Student: How does a binder grip a site made largely of small polar side chains, scattered charges and exposed backbone, where every hydrogen bond must compete with water? The target is a flavin reductase like domain-containing protein from Pseudomonadota.

Its sequence is: MTNFMPVALEHASRLINHGPTVLVTSSNGGRRNVMAAAWSMPVEFTPPRIAVVIDKNTYTRELIAASGSFGICVPGAALIDLTYAVGTTSGRDIDKFDAYKIQTVSGPVLGVPLIEEGCAAWLECRLISEPHTEDAYDTCFAEVVAAAADPRVFAHGHWNLDESNGILHTIHHLGAGKFVRASAMQQAKPLGE

The starting minibinder, 87 residues long, is: GMTVEEFEARYFGALVDDLLRAAVPNQDTLDVDDEDALRAFARDAYDAFVERHLGSDFVIDSSDIIDELVRKVLRWYYNGQFDIARP

Backbone model:
Amino acid sequence: MTNFMPVALEHASRLINHGPTVLVTSSNGGRRNVMAAAWSMPVEFTPPRIAVVIDKNTYTRELIAASGSFGICVPGAALIDLTYAVGTTSGRDIDKFDAYKIQTVSGPVLGVPLIEEGCAAWLECRLISEPHTEDAYDTCFAEVVAAAADPRVFAHGHWNLDESNGILHTIHHLGAGKFVRASAMQQAKPLGE
Amino acid sequence: GMTVEEFEARYFGALVDDLLRAAVPNQDTLDVDDEDALRAFARDAYDAFVERHLGSDFVIDSSDIIDELVRKVLRWYYNGQFDIARP
Repeated sequence: MTNFMPVALEHASRLINHGPTVLVTSSNGGRRNVMAAAWSMPVEFTPPRIAVVIDKNTYTRELIAASGSFGICVPGAALIDLTYAVGTTSGRDIDKFDAYKIQTVSGPVLGVPLIEEGCAAWLECRLISEPHTEDAYDTCFAEVVAAAADPRVFAHGHWNLDESNGILHTIHHLGAGKFVRASAMQQAKPLGE
Repeated sequence: GMTVEEFEARYFGALVDDLLRAAVPNQDTLDVDDEDALRAFARDAYDAFVERHLGSDFVIDSSDIIDELVRKVLRWYYNGQFDIARP
């Protein structure tokens, strides 16, 4: 595991504030899965809550429904190809962690699989039951119960994206395996200055 | 005859799996802005599934099913979620 540092829960939603593509990890009864998800967002800071669109027909949804928990891993730019691969193969037929040689550790609070290499952050999520949004919109709400991040890109509750850490900049899926990488930060200025 | 609701309850998951297994190898030629092409792609997957599992004489009103299959292709294309559950 890289030297991730704990992220305070009141800051955890900031890890996906800007809409990165994430890797959703899950496990139940000795089975495990990982898949990509481009549609997630924070919904509350205290307690930290998030929403993620997870299609109700996926193996991941089956595992999450049974276990009540999942991981959100925020991949950096080095993981573009892996992110696409896990979004285009079925975890029902293969163990994607074995197939793609993805090393994981068990989450300290929920025991969800967390990807060891190439991510900027992870969150452990406990599902909040919302049957209407789950059924009608494939949208799962969850409370974040633990989070950690690589201090090179996120420390003291803030992202720090610059030229020195580009390999850990977040990626954003545009469709069909096309991604953009987040650039170095810019500070907005008041208009007229 | 089977109702649309009964068809969906029994077969929709497996049908979506077949659809997306066909879509992945064709992702470079699939034009997501061509609504007629997407509907035809979904229709082809539905027809093949029905022939295999129910026989070529099976008929139901499939219009809502085709619309949902198109939605599943677009969902996978943009959100990246293939990972289909078993029926």

Tutor: It has to replace that water with well-placed partners. The structures and binding changes we discuss are all computed predictions, not measurements. At the start, the binder leans mainly on helix 3 and the loop after it. Residues belong to the binder unless marked as the target's, and each design is built on the baseline, the best so far.

Student: What happens with V16L and F82R?

Tutor: The pair is predicted to be harmless, ranking about level, and is not kept. In helix 1, Leu16 reaches target Asn57, whereas valine has no steady partner. In the loop, Arg82 preserves the backbone hydrogen bond to target Gly87 but loses phenylalanine's contact with target Ser90. A gain and a loss may cancel.

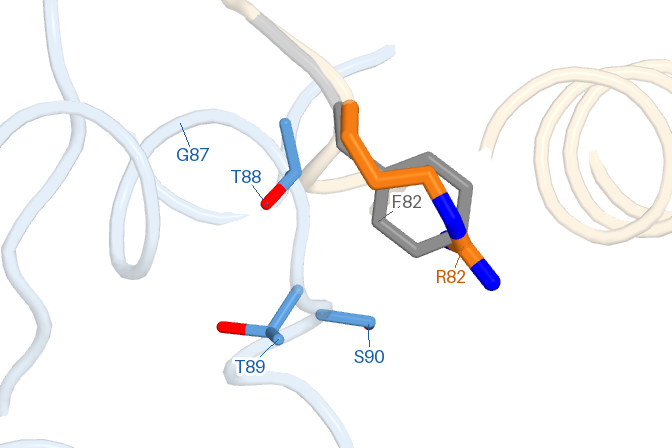
F82R beside target Gly87 to Ser90, with the old side chain gray, the new one orange and target residues blue. Dashes in these pictures mark polar contacts in a single prediction; the text goes by what most predictions agree on, which may be fewer bonds.

Student: And Y77E, I84G and A85L?

Tutor: That design ranks worse. Glu77 retains the backbone bond to target Ala176 but lacks tyrosine's packing against target Gly175 and Ala176. Leu85 loses alanine's backbone bond to target Asn57 and its fit against target Thr58. Gly84 gains a backbone bond to target Arg92, apparently too little compensation.

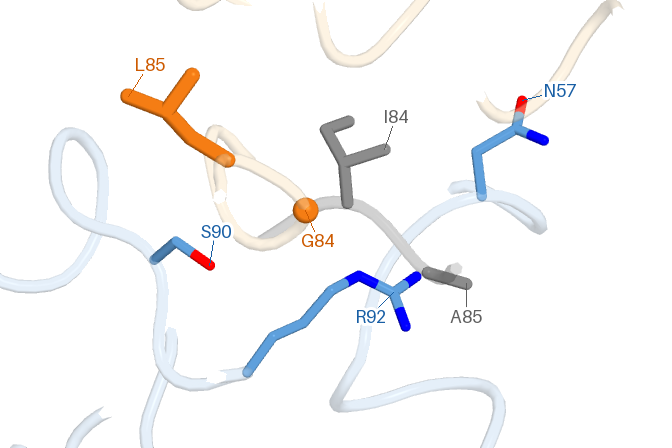
A85L and I84G near target Asn57, Ser90 and Arg92, with the old binder laid onto the new pose.

Student: What about R71V with Y78R?

Tutor: It is a far poorer predicted binder. In the baseline's helix 3, Arg71 grazes target Asp138 and the Tyr78 backbone bonds to target His173. The variant cannot be placed reliably on the target, so contacts cannot say which substitution matters.

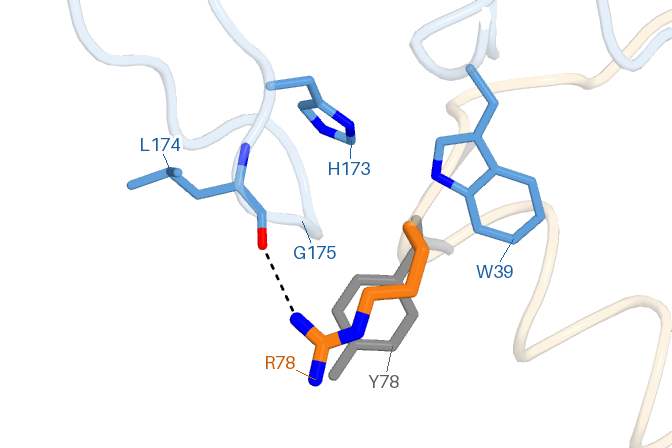
Y78R with target Trp39, His173, Leu174 and Gly175.

Student: How do V24R, Y77A and Q81M fare?

Tutor: They underperform in silico, and the binder shifts. Gln81 hydrogen-bonds to the backbone of target Val53 and Asp55; methionine's side chain cannot, and lies against target Ala36, Tyr84, Gly87 and His173. Ala77 gives up tyrosine's hold on target Gly175 and Ala176. These losses plausibly outweigh Arg24's new bond to the backbone of target Thr88.

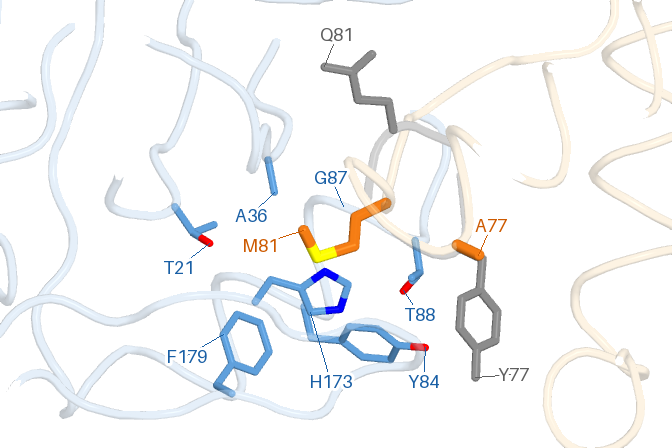
Q81M and Y77A amid target Ala36, Tyr84, Gly87, Thr88 and His173.

Student: What comes of R21M, F82Y and D83M?

Tutor: They rank far worse, with no dependable bound structure. Asp83 normally hydrogen-bonds to target Asn33 and Thr60 and the backbone of target Thr60 and Gly91, a network methionine cannot reproduce. That makes D83M a likely cause, though Arg21's salt bridge to target Asp93 is also removed and Phe82's ring is altered.

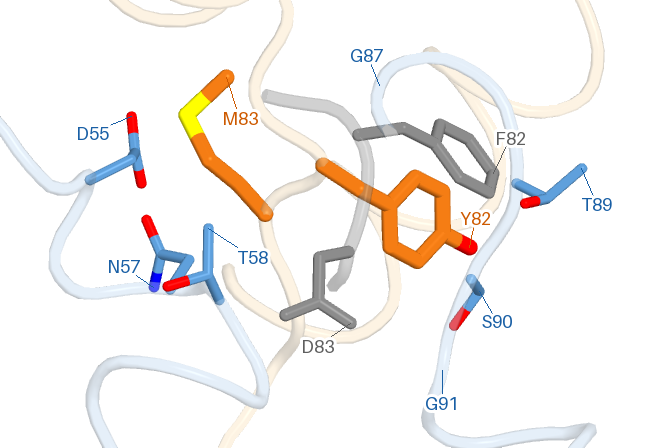
D83M and F82Y near target Thr58, Gly87, Ser90 and Gly91, with the variant laid onto the earlier pose.

Student: And V24Q, R75F and I84L?

Tutor: Together they are predicted to be harmful. Phe75 still rests on target Trp39 and Val53 but cannot form arginine's salt bridge to target Asp138, and nearby Asn79 loses bonds to the target backbone. Packing alone seems insufficient here. Gln24 adds a bond to the backbone of target Thr88, while position 84 remains in light contact.

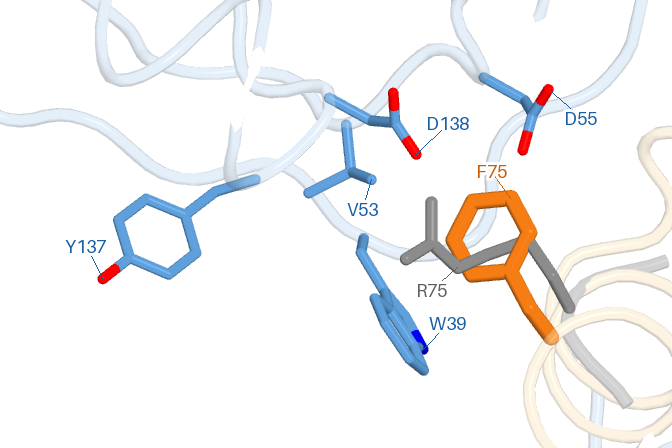
R75F among target Trp39, Val53, Asp55, Tyr137 and Asp138.

Student: What do Y78F and F82Q do?

Tutor: They make a poorer predicted binder. Both positions keep their backbone bonds, but Gln82 packs only against target Thr88, where phenylalanine also covers target Thr89 and Ser90. A broad ring probably suits this loop better, although the missing Tyr78 hydroxyl may contribute.

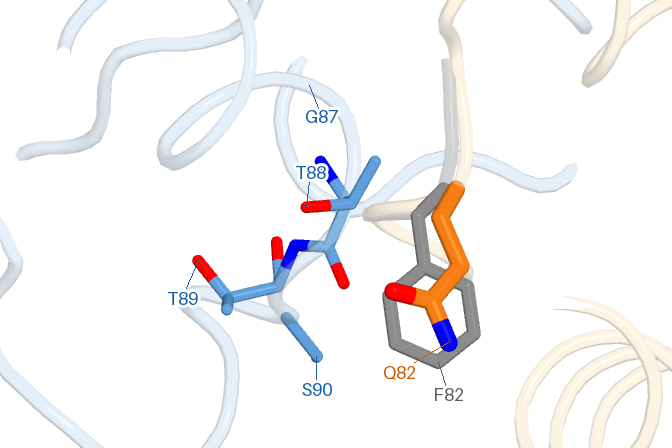
F82Q alongside target Gly87 to Ser90.

Student: How about V16L with I84V?

Tutor: This design ranks better and becomes the baseline. Leu16 again reaches target Asn57, Val84 touches the target as lightly as isoleucine does, and Lys72 gains a salt bridge to target Asp138. Leucine's extra reach is a plausible explanation, but neither substitution appears alone.

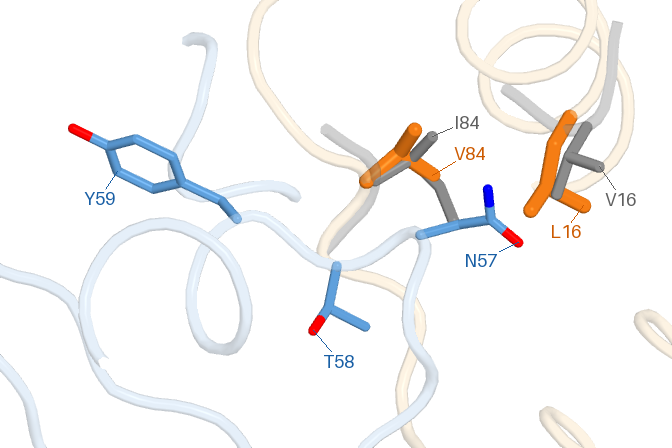
I84V and V16L with target Asn57, Thr58 and Tyr59.

Student: From there, what about D17A and K72I?

Tutor: The pair underperforms in silico. Lys72, in helix 3, pairs with target Asp55 and Asp138 and hydrogen-bonds to target Asn57; isoleucine does none of this. Ala17 loses only a glancing contact with target Ser90, so the missing positive charge is the likelier cause, even though Arg71 picks up target Asp138.

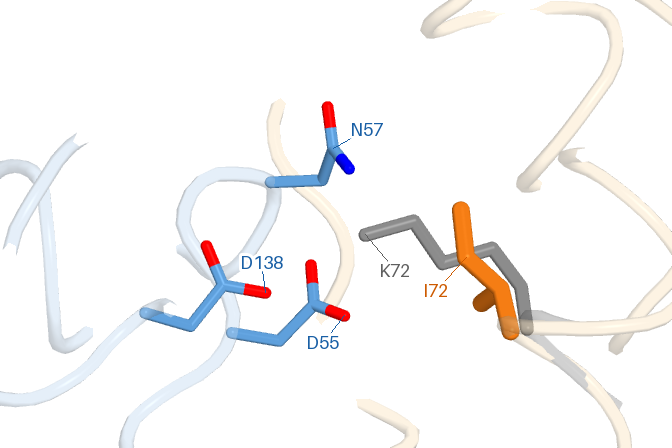
K72I facing target Asp55, Asn57 and Asp138.

Student: And D64G, F82R and R86S?

Tutor: They rank worse, and the contacts at those positions do not explain why. Position 64 has no steady partner either way, Arg82 matches this baseline's contacts with target Gly87 to Thr89, and position 86 still just brushes target Arg92. Elsewhere, Arg21 and Arg75 each lose a salt bridge.

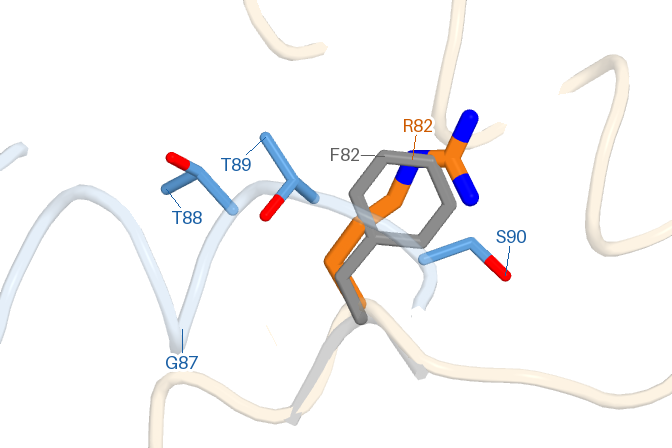
F82R next to target Gly87, Thr88, Thr89 and Ser90.

Student: What happens with D17E, R21P and R75P?

Tutor: The combination is predicted to be very harmful, and no trustworthy pose emerges. It removes Arg21's pairing with target Asp93 and Arg75's with target Asp55 and Asp138. Both prolines also fall within helices, which they may disrupt because they lack a backbone amide hydrogen. The effect of D17E cannot be separated out.

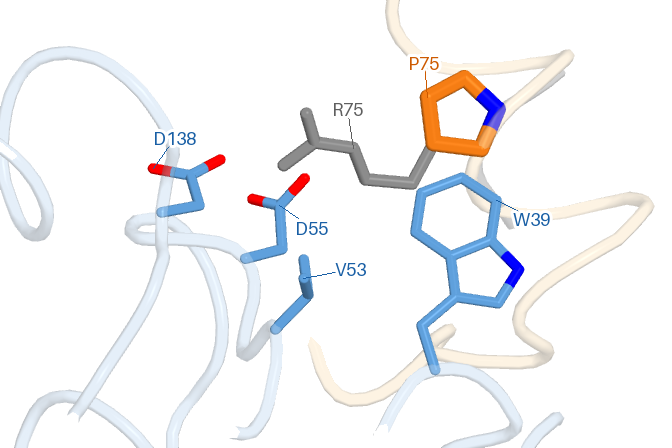
R75P with target Trp39, Val53, Asp55 and Asp138.

Student: How does T29S with F82R fare?

Tutor: It is a poorer predicted binder. Loop position 29 has no steady target contact before or after. Arg82 keeps phenylalanine's contacts, but Trp76 loses its bond to the backbone of target Gly87. Arginine may carry a cost at 82, which V16L perhaps offsets in the first design.

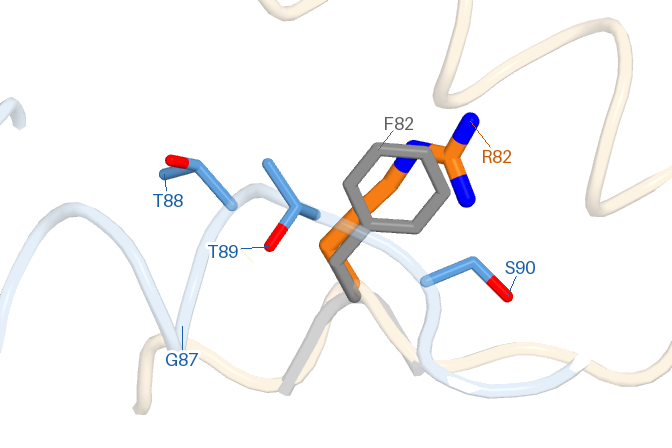
F82R and the target loop from Gly87 to Ser90.

Student: What about Q27E and R86F?

Tutor: They underperform in silico, though the contacts look no poorer. Glu27 keeps the hydrogen bond to target Tyr84 and adds packing against target Ala176, while Phe86 settles onto target Arg92. Taking a new charge out of water could be costly, but that is conjecture.

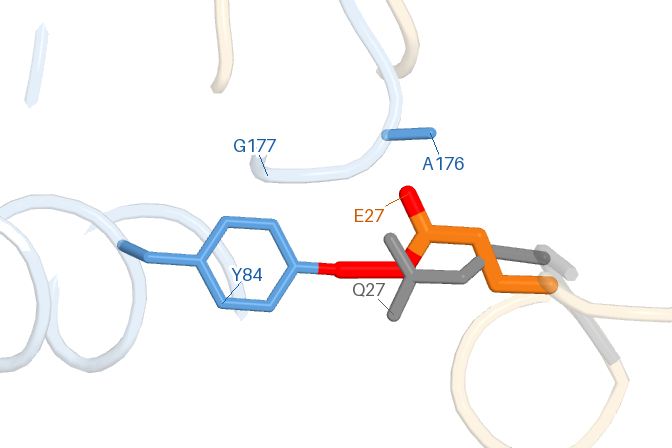
Q27E near target Tyr84, Ala176 and Gly177.

Student: And V24L, F82S and P87Y?

Tutor: That design ranks far worse. Leu24 meets target Thr88 as valine does, but Ser82 loses both the packing against target Thr88 and Thr89 and the backbone bond to target Gly87. Tyr87 loses proline's contact with target Arg92. Bulk at 82 may help hold the loop where its backbone can bond.

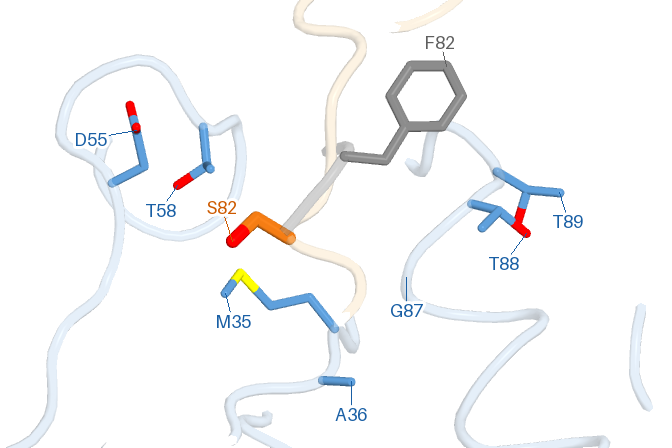
F82S among target Met35, Ala36, Gly87, Thr88 and Thr89.

Student: What comes of G13N, H53D and D64G?

Tutor: This is a far better predicted binder, and all three substitutions enter the baseline. Asn13, in helix 1, hydrogen-bonds to target Asn57, where glycine makes no steady contact. Val84 gains a backbone bond to target Arg92, and Ala85 packs against target Thr58. Positions 53 and 64 have no steady partners, so Asn13 is the most direct explanation, though indirect effects remain possible. Arg21's salt bridge to target Asp93 disappears, suggesting it is dispensable.

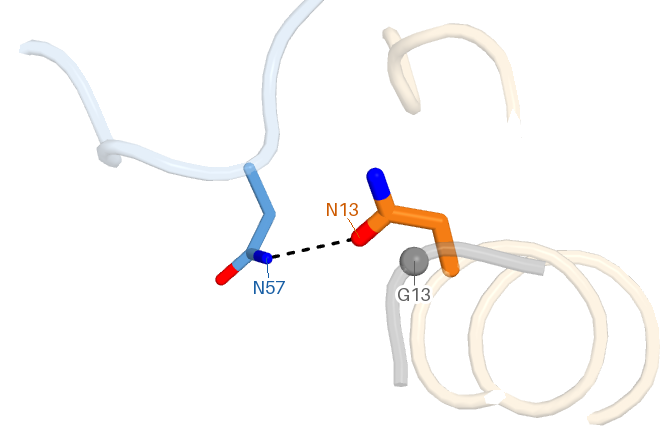
G13N beside target Asn57.

Student: How do Q27E, V84G and A85R fare?

Tutor: They are predicted to be strongly harmful. Gly84 loses valine's backbone bonds to target Ser90 and Arg92, perhaps because glycine loosens the loop. Arg85 keeps the bond to target Asn57 and adds one to the backbone of target Lys56, but gives up alanine's fit against target Thr58. Glu27 retains glutamine's contacts.

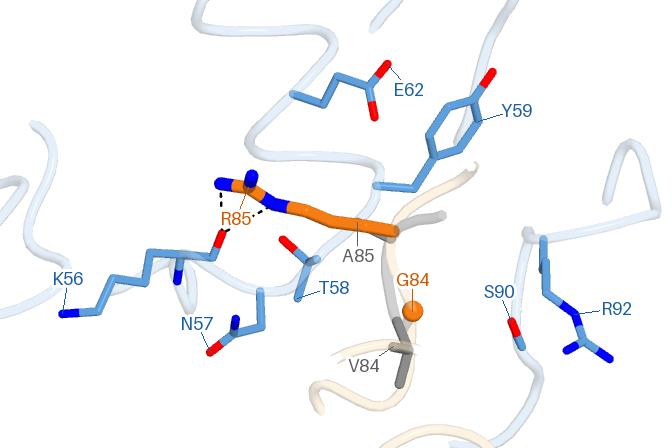
A85R and V84G with target Lys56 to Tyr59, Ser90 and Arg92.

Student: And F12Y with N13Y?

Tutor: The pair underperforms in silico by a wide margin. Tyr12 only skims target Asn57, which phenylalanine packs against, while Tyr13 keeps a hydrogen bond to that residue and adds packing. Asp83 loses a bond to the backbone of target Tyr59. Two larger side chains may crowd this corner, though the contact changes seem small for such a drop.

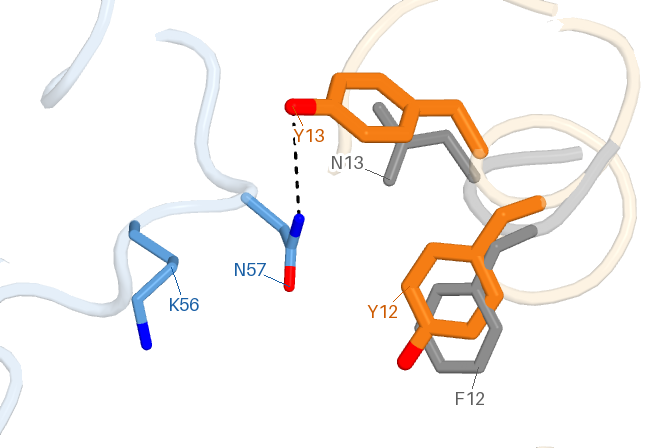
N13Y and F12Y near target Lys56 and Asn57.

Student: Which design is best overall?

Tutor: The one carrying G13N, V16L, H53D, D64G and I84V. It ranks far better than the start, and its interface is predicted with confidence.

Its sequence is: GMTVEEFEARYFNALLDDLLRAAVPNQDTLDVDDEDALRAFARDAYDAFVERDLGSDFVIDSSGIIDELVRKVLRWYYNGQFDVARP

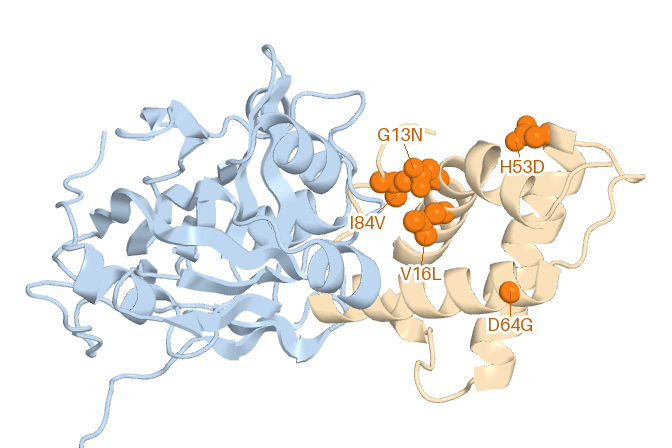
The final complex, with the target pale blue, the binder pale orange and side chains that differ from the start as orange spheres.

Student: So what does this target want from a binder?

Tutor: The predictions favor polar side chains that satisfy its exposed backbone: Asn79 at target Ala38 and Trp39, Gln81 at target Val53 and Asp55, and Asp83 at target Tyr59, Thr60 and Gly91. They favor positive Lys72 and Arg75 facing the acidic patch of target Asp55 and Asp138, and rings lying over target loops, with Tyr77 on target Gly175 and Ala176 and Phe82 on target Thr88 to Ser90. Helix 1 does best surrounding target Asn57, with Phe12 and Leu16 for packing and Asn13 for a hydrogen bond.

They disfavor prolines in the helices, hydrophobic replacements for the polar anchors, small or polar residues at 82, glycine at 84, bulk at 85 and paired tyrosines at 12 and 13. Because the substitutions come in groups, each of these preferences remains an inference.